The surface this antibody covers on its target, a protein adenylyltransferase, is mostly helical. One stretch is rich in lysine and glutamate, another sets a tyrosine and leucines among charged side chains, and nearby loops complete the patch. The binder is an Fv, a pair of heavy-chain and light-chain variable domains, numbered here sequentially along each chain.

Target sequence: MATTYNVSYLRTKFSDKIKRILKKHESELREKCGIKEIGVFGSYMRGKEKKGSDIDILVEFYPDAGMDLITFVELEKYLSDLLGVKVDLVMKSALKPQIGKHILKGAVYI

Starting design: VH: QVQLVQSGAEVKKPGASVKVSCKAFGYTFTDSNIHWVRQAPGQGLEWVGWILPEIGYARYAQKFQGRVTMTRDTSISTAYMELSRLRSDDTAVYYCARDPSLSSTYIDSWGQGTMVTVSS VL: DIQMTQSPSSVSASVGDRVTIACQASQYVRKTLNWYQQRPGKAPQLLIYKASSLYSGVPSRFSGSGSGTDFTLTINSLQPEDFATYYCQQSYLFTATFGGGTKLEIK

Here is the predicted structure of the unmutated complex.
Amino acid sequence: MATTYNVSYLRTKFSDKIKRILKKHESELREKCGIKEIGVFGSYMRGKEKKGSDIDILVEFYPDAGMDLITFVELEKYLSDLLGVKVDLVMKSALKPQIGKHILKGAVYI
Amino acid sequence: QVQLVQSGAEVKKPGASVKVSCKAFGYTFTDSNIHWVRQAPGQGLEWVGWILPEIGYARYAQKFQGRVTMTRDTSISTAYMELSRLRSDDTAVYYCARDPSLSSTYIDSWGQGTMVTVSS
Amino acid sequence: DIQMTQSPSSVSASVGDRVTIACQASQYVRKTLNWYQQRPGKAPQLLIYKASSLYSGVPSRFSGSGSGTDFTLTINSLQPEDFATYYCQQSYLFTATFGGGTKLEIK
């Protein structure tokens, strides 16, 4: 159907933009924030996002990153500003085992 | 080749605000970060904050949070630092400085400095 | 914010001497530690980045070492142009704080 077809096209283009911005800033995120891995998952990757939907970002930090709760919230805000959309930042280590396997399988890493 | 040219010296009274400009030459303004660093007479370097010109995101040292605002105008490759509610211990040379990566890893170029004097 | 403690605050030395300057971070900063030289009346200039990487055009008599919280700048065989003030600076996470400086003076 034309409506479904158009939504899929827009989702793909928006997802590609998000990935491009993250890739441009990859060195910054690794050096400045101690990020080992960063990826996009959830509704954006399945083409089911609504206008104004949060973007789900999965992160893993190096052991020596010194990440605490305050810094994690600041990183989430920074990424939201950088990407121009509200970011839900999720630590890989915080995933529940059953749900985590599903999320890890569908994530697209930078 | 990289050059940062700052606005001229300012004399202010306590309680006023100052806005210092920093015009960038010789590189793509949005590909680098800009730090602001000050140095009081006879004292060391003190980091004030940084701005990511690409999106206007700024982060400030805790000491300045609530008194400093960093902005930019990408159309003229210019960064700004505004410091409000000035007091005598804000008297310093204020530098803008380029971080050549989008991360604040190191500073490779400095402006000439802008003397801000706060006196009654 | 991360605090940087630099020692000594000043040192007197002669041309040809070896000088070591220390910098300690209040928390772990990996290797995101830089060193700058500031000559009187001039803006600072980068010497060392990422703890031990020599910046382009900097003489090899300058070297840096350390990781985590404890860092060192070493100047071998001091030259007349090396008499200046030296600053360490961390650039980890979302801040970039400086040490208090070390003034290197001619004896």
């Amino acid at each position: 159907m034309a409506t479904t077809y158009n939504v899929s096209y827009l989702r793909t283009k928006f997802s590609d933009k998000i990935k491009r911005i993250l890739k441009k800033h990859e060195s910054e995120l690794r050096e400045k924030c101690g990020i080992k891995e960063i990826g996009v998952f959830g509704s954006y990757m399945r083409g089911k996002e609504k206008k104004g939907s949060d973007i789900d970002i999965l992160v893993e930090f190096y052991p020596d990153a010194g990440m605490d709760l305050i810094t994690f919230v600041e990183l989430e805000k920074y990424l939201s500003d950088l990407l121009g959309v509200k970011v839900d930042l999720v630590m890989k280590s915080a995933l529940k085992p059953q749900i985590g396997k599903h999320i890890l399988k569908g994530a697209v890493y930078i | 080749q990289v050059q940062l040219v700052q606005s001229g010296a300012e004399v202010k009274k306590p309680g006023a605000s100052v806005k210092v400009s920093c015009k960038a030459f010789g590189y793509t303004f949005t590909d680098s970060n800009i730090h602001w660093v000050r140095q009081a007479p006879g004292q060391g370097l003190e980091w004030v904050g940084w701005i990511l010109p690409e999106i206007g995101y700024a982060r400030y040292a805790q000491k300045f949070q609530g008194r400093v605002t960093m902005t930019r105008d990408t159309s003229i490759s210019t960064a700004y630092m505004e410091l409000s509610r000035l007091r005598s211990d804000d008297t310093a040379v204020y530098y803008c400085a380029r971080d050549p990566s989008l991360s604040s890893t190191y500073i490779d170029s400095w402006g000439q400095g802008t003397m801000v004097t706060v006196s009654s | 914010d991360i605090q940087m403690t630099q020692s000594p605050s000043s040192v007197s030395a002669s041309v040809g001497d070896r000088v070591t300057i220390a910098c300690q971070a209040s928390q772990y900063v990996r290797k995101t530690l830089n060193w700058y030289q500031q000559r009187p009346g001039k803006a600072p200039q980068l010497l060392i980045y990422k703890a031990s990487s020599l910046y382009s055009g900097v003489p090899s008599r300058f070297s840096g070492s350390g990781s985590g919280t404890d860092f060192t700048l070493t100047i071998n065989s001091l030259q007349p142009e090396d008499f200046a003030t030296y600053y360490c600076q961390q650039s980890y996470l979302f801040t970039a704080t400086f040490g208090g400086g070390t003034k290197l003076e001619i004896k």

At the start, heavy-chain loops CDR-H2 and CDR-H3 lie over the helices around the target's His25 and Tyr78. Light-chain CDR-L3 sits against the target's Cys33, Thr71 and Leu75, while CDR-L1 reaches Asp64. Each round changes the parent, meaning the best design so far. All structures and binding effects here are computed predictions, and none has been measured.

## Round 1: heavy-chain L52I

A note on heavy-chain L52I: predicted binding goes down. In the parent, this CDR-H2 leucine rests against the target's His25 and Tyr78. The variant cannot be placed reliably, so any explanation is tentative, but isoleucine branches closer to the backbone and may fit this space poorly. The leucine stays.

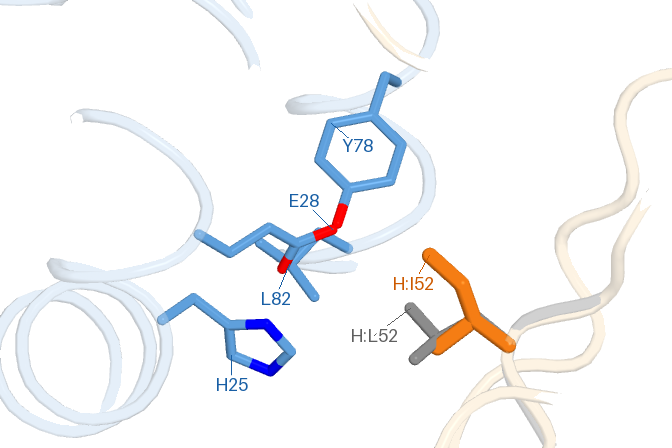
Heavy-chain L52I laid onto the parent's pose, with the old side chain gray, the new one orange, and target His25, Glu28, Tyr78 and Leu82 blue. In every panel, a dashed line is a polar contact in that particular model; the text counts only contacts that most of the models share.

## Round 2: light-chain L93I

The light-chain L93I variant is expected to bind about as well as the parent. Like leucine, isoleucine at this CDR-L3 position touches the target's Cys33 and Thr71 and makes a backbone-to-backbone hydrogen bond with Lys32. A hydrophobic side chain of equal size apparently does the same job, although heavy-chain Ser103 loses touch with target Glu28. The change is not kept.

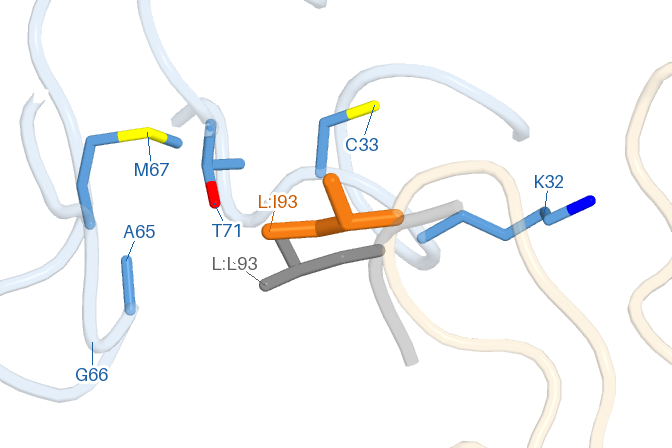
Light-chain L93I beside target Lys32, Cys33 and Thr71.

## Round 3: heavy-chain L102Y

The predicted effect of heavy-chain L102Y on binding is positive. This CDR-H3 residue lies against the target's Lys24 and His25 both before and after, and a flat ring may offer the lysine's carbon chain and the histidine a broader surface. Elsewhere, heavy-chain Trp50 gains contact with target Tyr78, while heavy-chain Ser103 and light-chain Arg30 stop packing against target Glu28 and Asp64, respectively. This variant becomes the parent.

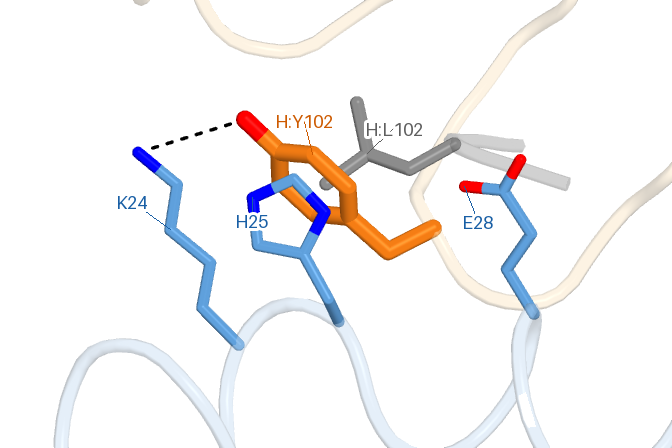
Heavy-chain L102Y with target Lys24, His25 and Glu28.

## Round 4: heavy-chain R59N and light-chain S91T

Together, heavy-chain R59N and light-chain S91T greatly weaken predicted binding. In the parent, Arg59 of CDR-H2 only grazes the target's Glu74, and Ser91 of CDR-L3 hydrogen-bonds through its backbone to target Lys32. The variant has no dependable placement. Removing a positive charge near the glutamate could hurt, as could crowding CDR-L3 with an extra methyl group, but the effects cannot be separated. Both changes are dropped.

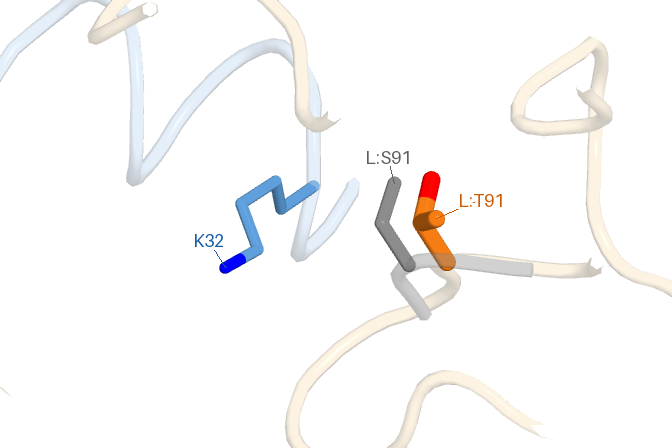
Light-chain S91T next to target Lys32.

## Round 5: heavy-chain I107F

With heavy-chain I107F, predicted binding goes down sharply. Ile107 in CDR-H3 has no consistent contact with the target, and the variant's position is uncertain, so contacts do not explain the loss. Perhaps the larger ring disturbs the antibody's own packing beneath the loop. The parent stands.

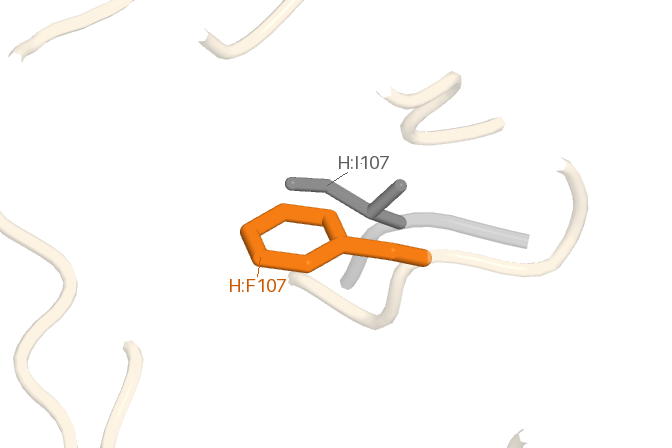
Heavy-chain I107F, with no target residue close enough to draw.

## Round 6: heavy-chain L52Y and light-chain F94L

The variant carrying heavy-chain L52Y and light-chain F94L is expected to bind far more strongly than the parent. Heavy-chain Leu52 touches only the target's His25 in this parent, whereas tyrosine spans His25 and Tyr78. In CDR-L3, Phe94 meets target Leu75 and Tyr78, and the smaller leucine keeps these while adding Cys33 and Glu74, which suggests that it nestles more closely between the helices.

The neighbors shift too. Heavy-chain Ile55 picks up target Tyr78 and Asp81, and heavy-chain Tyr57 gains a hydrogen bond to Glu74, while heavy-chain Asp31 and Glu54 lose their salt bridges to target Lys24. Closer packing seems to outweigh those charge pairs, though neither change can claim the credit alone. Both join heavy-chain Tyr102 in the new parent.

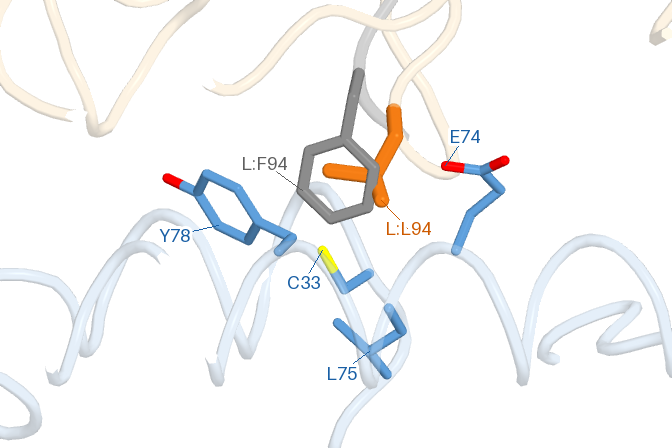
Light-chain F94L among target Cys33, Glu74, Leu75 and Tyr78.

## Round 7: light-chain L93R

The computed effect of light-chain L93R on binding is strongly negative. Leucine sits against the target's Cys33 and Thr71, with its backbone bonded to Lys32, while the arginine variant yields no trustworthy arrangement. A long, charged side chain is probably hard to fit and costly to shield from water here. Leucine is retained.

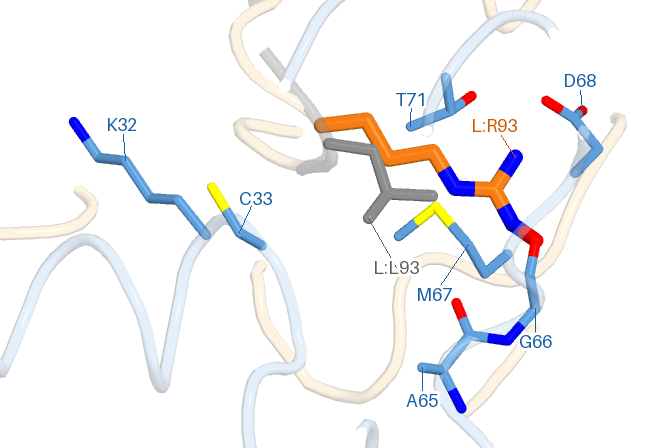
Light-chain L93R near target Lys32, Cys33, Met67, Asp68 and Thr71.

## Round 8: heavy-chain R59Y

Heavy-chain R59Y severely weakens modelled binding. The parent's arginine leans on the target's Glu74, and where the variant would sit is unclear. A flexible, positive side chain plausibly suits this acidic neighbor better than a rigid, neutral ring, a reading that also fits round 4. Arginine stays.

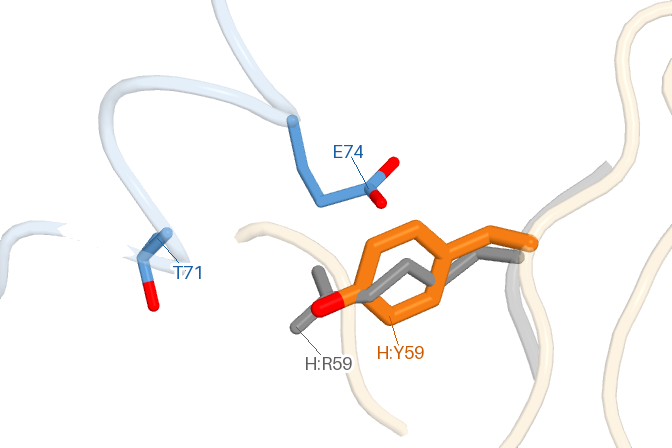
Heavy-chain R59Y laid onto the parent's pose, with target Thr71 and Glu74.

## Round 9: light-chain L93F

A note on light-chain L93F: predicted binding falls steeply. Phenylalanine keeps the leucine's contacts with the target's Lys32, Cys33 and Thr71 and adds Met67, and salt bridges even form elsewhere. However, heavy-chain Ile55 loses target Tyr78, and heavy-chain Tyr57 loses both Lys77 and its hydrogen bond to Glu74. The bulkier ring may shift the antibody enough to loosen CDR-H2, so a local gain in contact can mislead. The change is discarded.

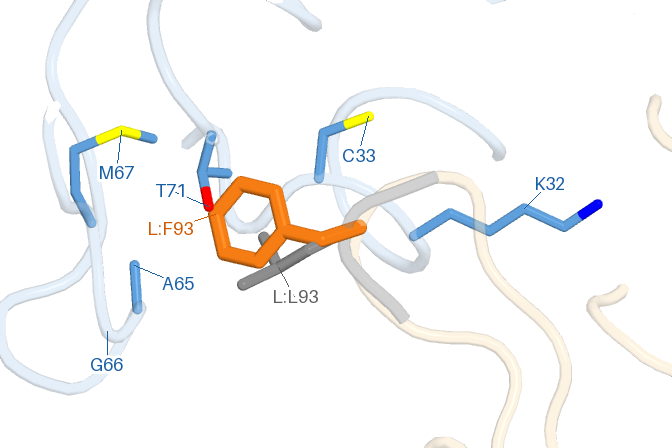
Light-chain L93F with target Lys32, Cys33, Met67 and Thr71.

## Round 10: light-chain S91E

The light-chain S91E variant is predicted to bind roughly on par with the parent. Serine now only brushes the target's Lys32, whereas glutamate forms a salt bridge with it. The attraction may just repay the cost of pulling both charges away from water. The parent keeps its serine.

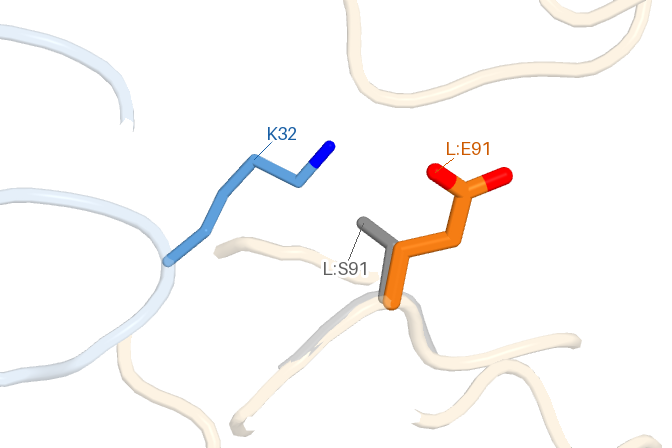
Light-chain S91E beside target Lys32.

## Round 11: heavy-chain Y57K

The effect of heavy-chain Y57K on predicted binding is heavily negative. This CDR-H2 tyrosine lies along the target's Lys77, Tyr78 and Asp81 and hydrogen-bonds to Glu74. Lysine retains only Asp81, and heavy-chain Ile55, Arg59 and Tyr102 also lose contacts. The salt bridges to target Lys24 return, but they apparently cannot replace a ring lying across the helix. Tyrosine stays.

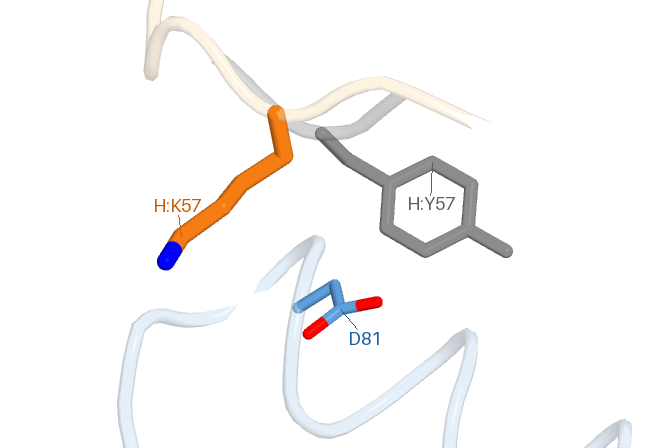
Heavy-chain Y57K near target Asp81, with the parent laid onto the variant's pose.

## Round 12: heavy-chain Y102F and light-chain Y92R

Combining heavy-chain Y102F with light-chain Y92R greatly weakens computed binding. Heavy-chain Tyr102 covers the target's Lys24 and His25, with its backbone bonded to Lys32. Tyr92 of CDR-L3 lies against target Lys32, Gly34 and Ala65 and hydrogen-bonds to the Ala65 backbone. No reliable complex emerges for the variant. Arginine is the more drastic substitution, bringing positive charge near a lysine, but either change could contribute. Neither is kept.

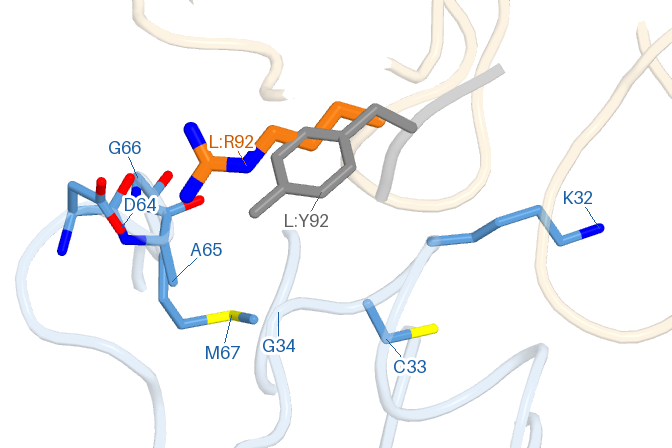
Light-chain Y92R laid onto the parent's pose, with target Lys32, Gly34, Asp64 and Ala65.

## Round 13: heavy-chain T105S and light-chain Y92F

For heavy-chain T105S with light-chain Y92F, predicted binding goes down. Each keeps its packing partners but gives up a hydrogen bond: position 105 in CDR-H3 to the target's Lys32, and light-chain position 92, now lacking a hydroxyl, to the backbone of target Ala65. Light-chain Gln27 bonds to that backbone instead, seemingly without making up the difference. The cost cannot be assigned to either change, and both are dropped.

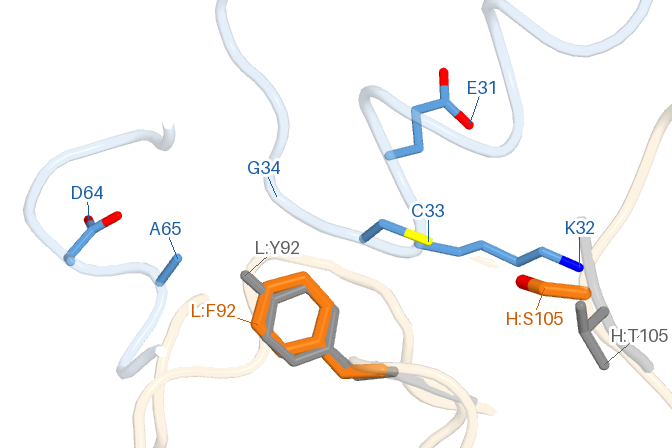
Light-chain Y92F and heavy-chain T105S around target Glu31, Lys32, Gly34 and Ala65.

## Round 14: heavy-chain Y57F and light-chain Y28T

The variant with heavy-chain Y57F and light-chain Y28T is expected to bind much like the parent. Phenylalanine loses the hydrogen bond to the target's Glu74 but still covers Lys77, Tyr78 and Asp81. In CDR-L1, Tyr28 rests on target Asp64, whereas threonine merely skims that loop. Heavy-chain Asp99 gains a salt bridge to target Lys32, which may offset a loss. Read alongside round 11, this suggests that the ring of heavy-chain Tyr57 matters more than its hydroxyl. The parent remains.

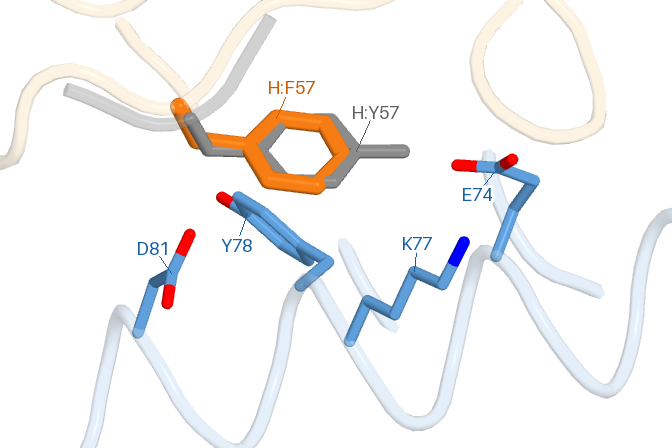
Heavy-chain Y57F with target Glu74, Lys77, Tyr78 and Asp81.

## Round 15: light-chain Y28M and L94I

The modelled effect of light-chain Y28M plus L94I on binding is strongly negative. The parent's Tyr28 meets target Asp64, and its Leu94 fits among target Cys33, Glu74, Leu75 and Tyr78. The variant cannot be positioned with confidence. Since light-chain position 28 accepts threonine in round 14, isoleucine's different branching is the likelier cause, though it is not tested alone. Neither change goes forward.

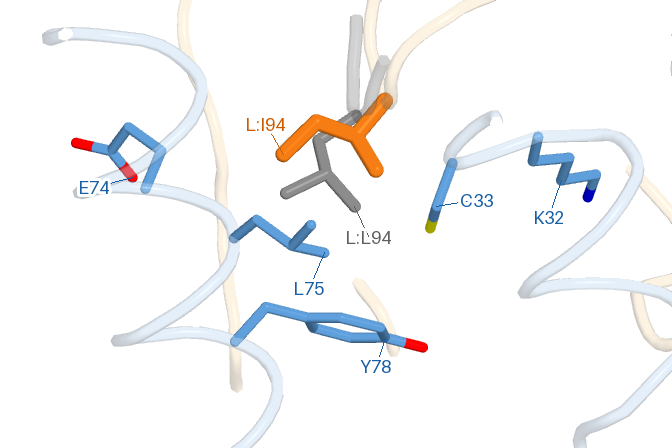
Light-chain L94I among target Cys33, Glu74, Leu75 and Tyr78.

## Round 16: heavy-chain Y52W

Heavy-chain Y52W weakens predicted binding by a wide margin. Tryptophan keeps the tyrosine's contacts with the target's His25 and Tyr78 and extends to Leu82. Yet heavy-chain Ile55 loses target Tyr78, and heavy-chain Tyr102 loses Lys24. The larger ring may be making room at its neighbors' expense. Tyrosine is retained.

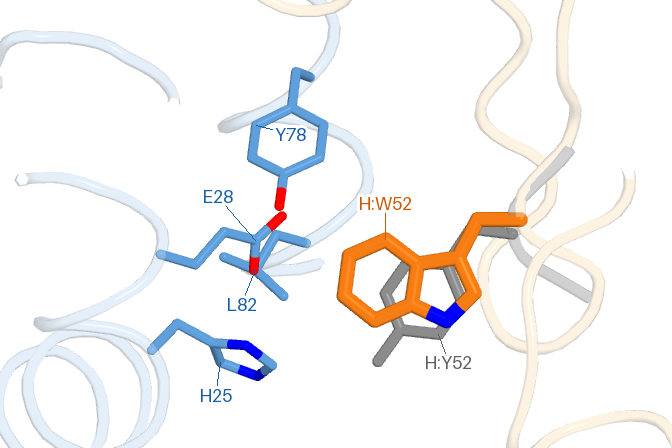
Heavy-chain Y52W with target His25, Glu28, Tyr78 and Leu82.

## Round 17: heavy-chain I55T and light-chain L93N

A note on heavy-chain I55T with light-chain L93N: predicted binding drops a long way. Ile55 in CDR-H2 covers the target's Tyr78, Asp81 and Leu82, and light-chain Leu93 covers Cys33 and Thr71. The variant's contacts are uncertain, but both changes put polar groups where hydrocarbon had been packing, so either could be responsible. Both are set aside.

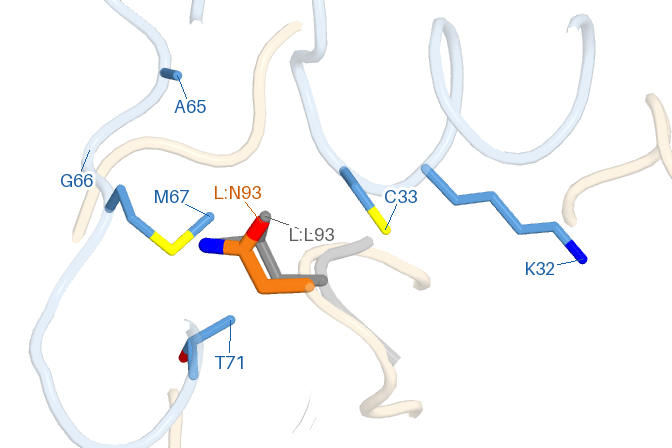
Light-chain L93N near target Lys32, Cys33 and Thr71.

## Round 18: heavy-chain Y102L and light-chain L94F

The variant with heavy-chain Y102L and light-chain L94F is expected to bind far more weakly than the parent. It gives up the ring against the target's Lys24 and His25 and the leucine between Cys33 and Tyr78, and it finds no convincing placement. Both changes restore starting residues, leaving heavy-chain Tyr52 as the only difference from the start. That tyrosine therefore seems to need at least one of its partners. The parent stands.

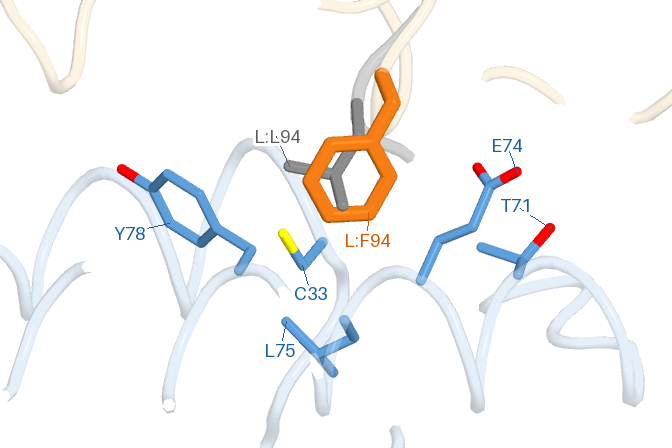
Light-chain L94F with target Cys33, Thr71, Glu74, Leu75 and Tyr78.

## What this target wants

The best design comes from round 6 and carries heavy-chain L52Y and L102Y with light-chain F94L. It is predicted to bind far better than the start, with moderate confidence in the modelled interface.

Final design: VH: QVQLVQSGAEVKKPGASVKVSCKAFGYTFTDSNIHWVRQAPGQGLEWVGWIYPEIGYARYAQKFQGRVTMTRDTSISTAYMELSRLRSDDTAVYYCARDPSYSSTYIDSWGQGTMVTVSS VL: DIQMTQSPSSVSASVGDRVTIACQASQYVRKTLNWYQQRPGKAPQLLIYKASSLYSGVPSRFSGSGSGTDFTLTINSLQPEDFATYYCQQSYLLTATFGGGTKLEIK

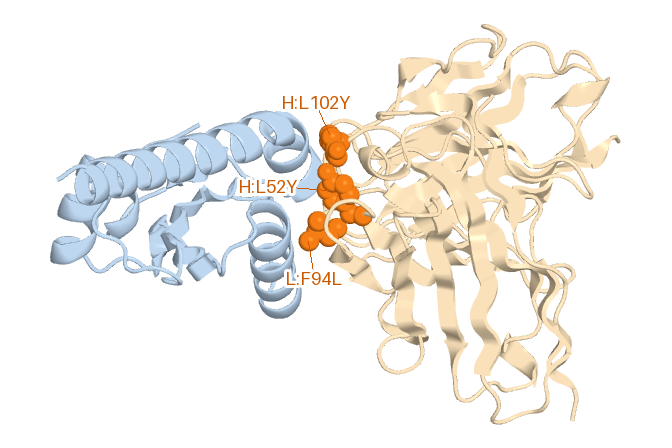
The final complex, with the target pale blue, the binder pale orange and the side chains that differ from the start as orange spheres.

The predictions favor closely fitted packing around the target's Tyr78 and His25. On the heavy chain, that means tyrosine at 52 and 102 and an aromatic ring at 57, supported by Trp50 and Ile55, with Arg59 beside target Glu74. On the light chain, they favor medium-sized aliphatic residues against target Cys33 and the neighboring helix: leucine or isoleucine at 93, and leucine at 94. They also favor keeping light-chain Tyr92 and heavy-chain Thr105, judged as a pair, with their hydrogen bonds to target Ala65 and Lys32.

The changes to avoid are oversized rings at heavy-chain 52 and 107 or light-chain 93, positive charge at heavy-chain 57 or light-chain 93, and the loss of heavy-chain Arg59. Extra salt bridges to the target's lysines bring no predicted gain in these variants. What the predictions reward is a side chain that fills its own space while leaving CDR-H2 settled against the target's helix.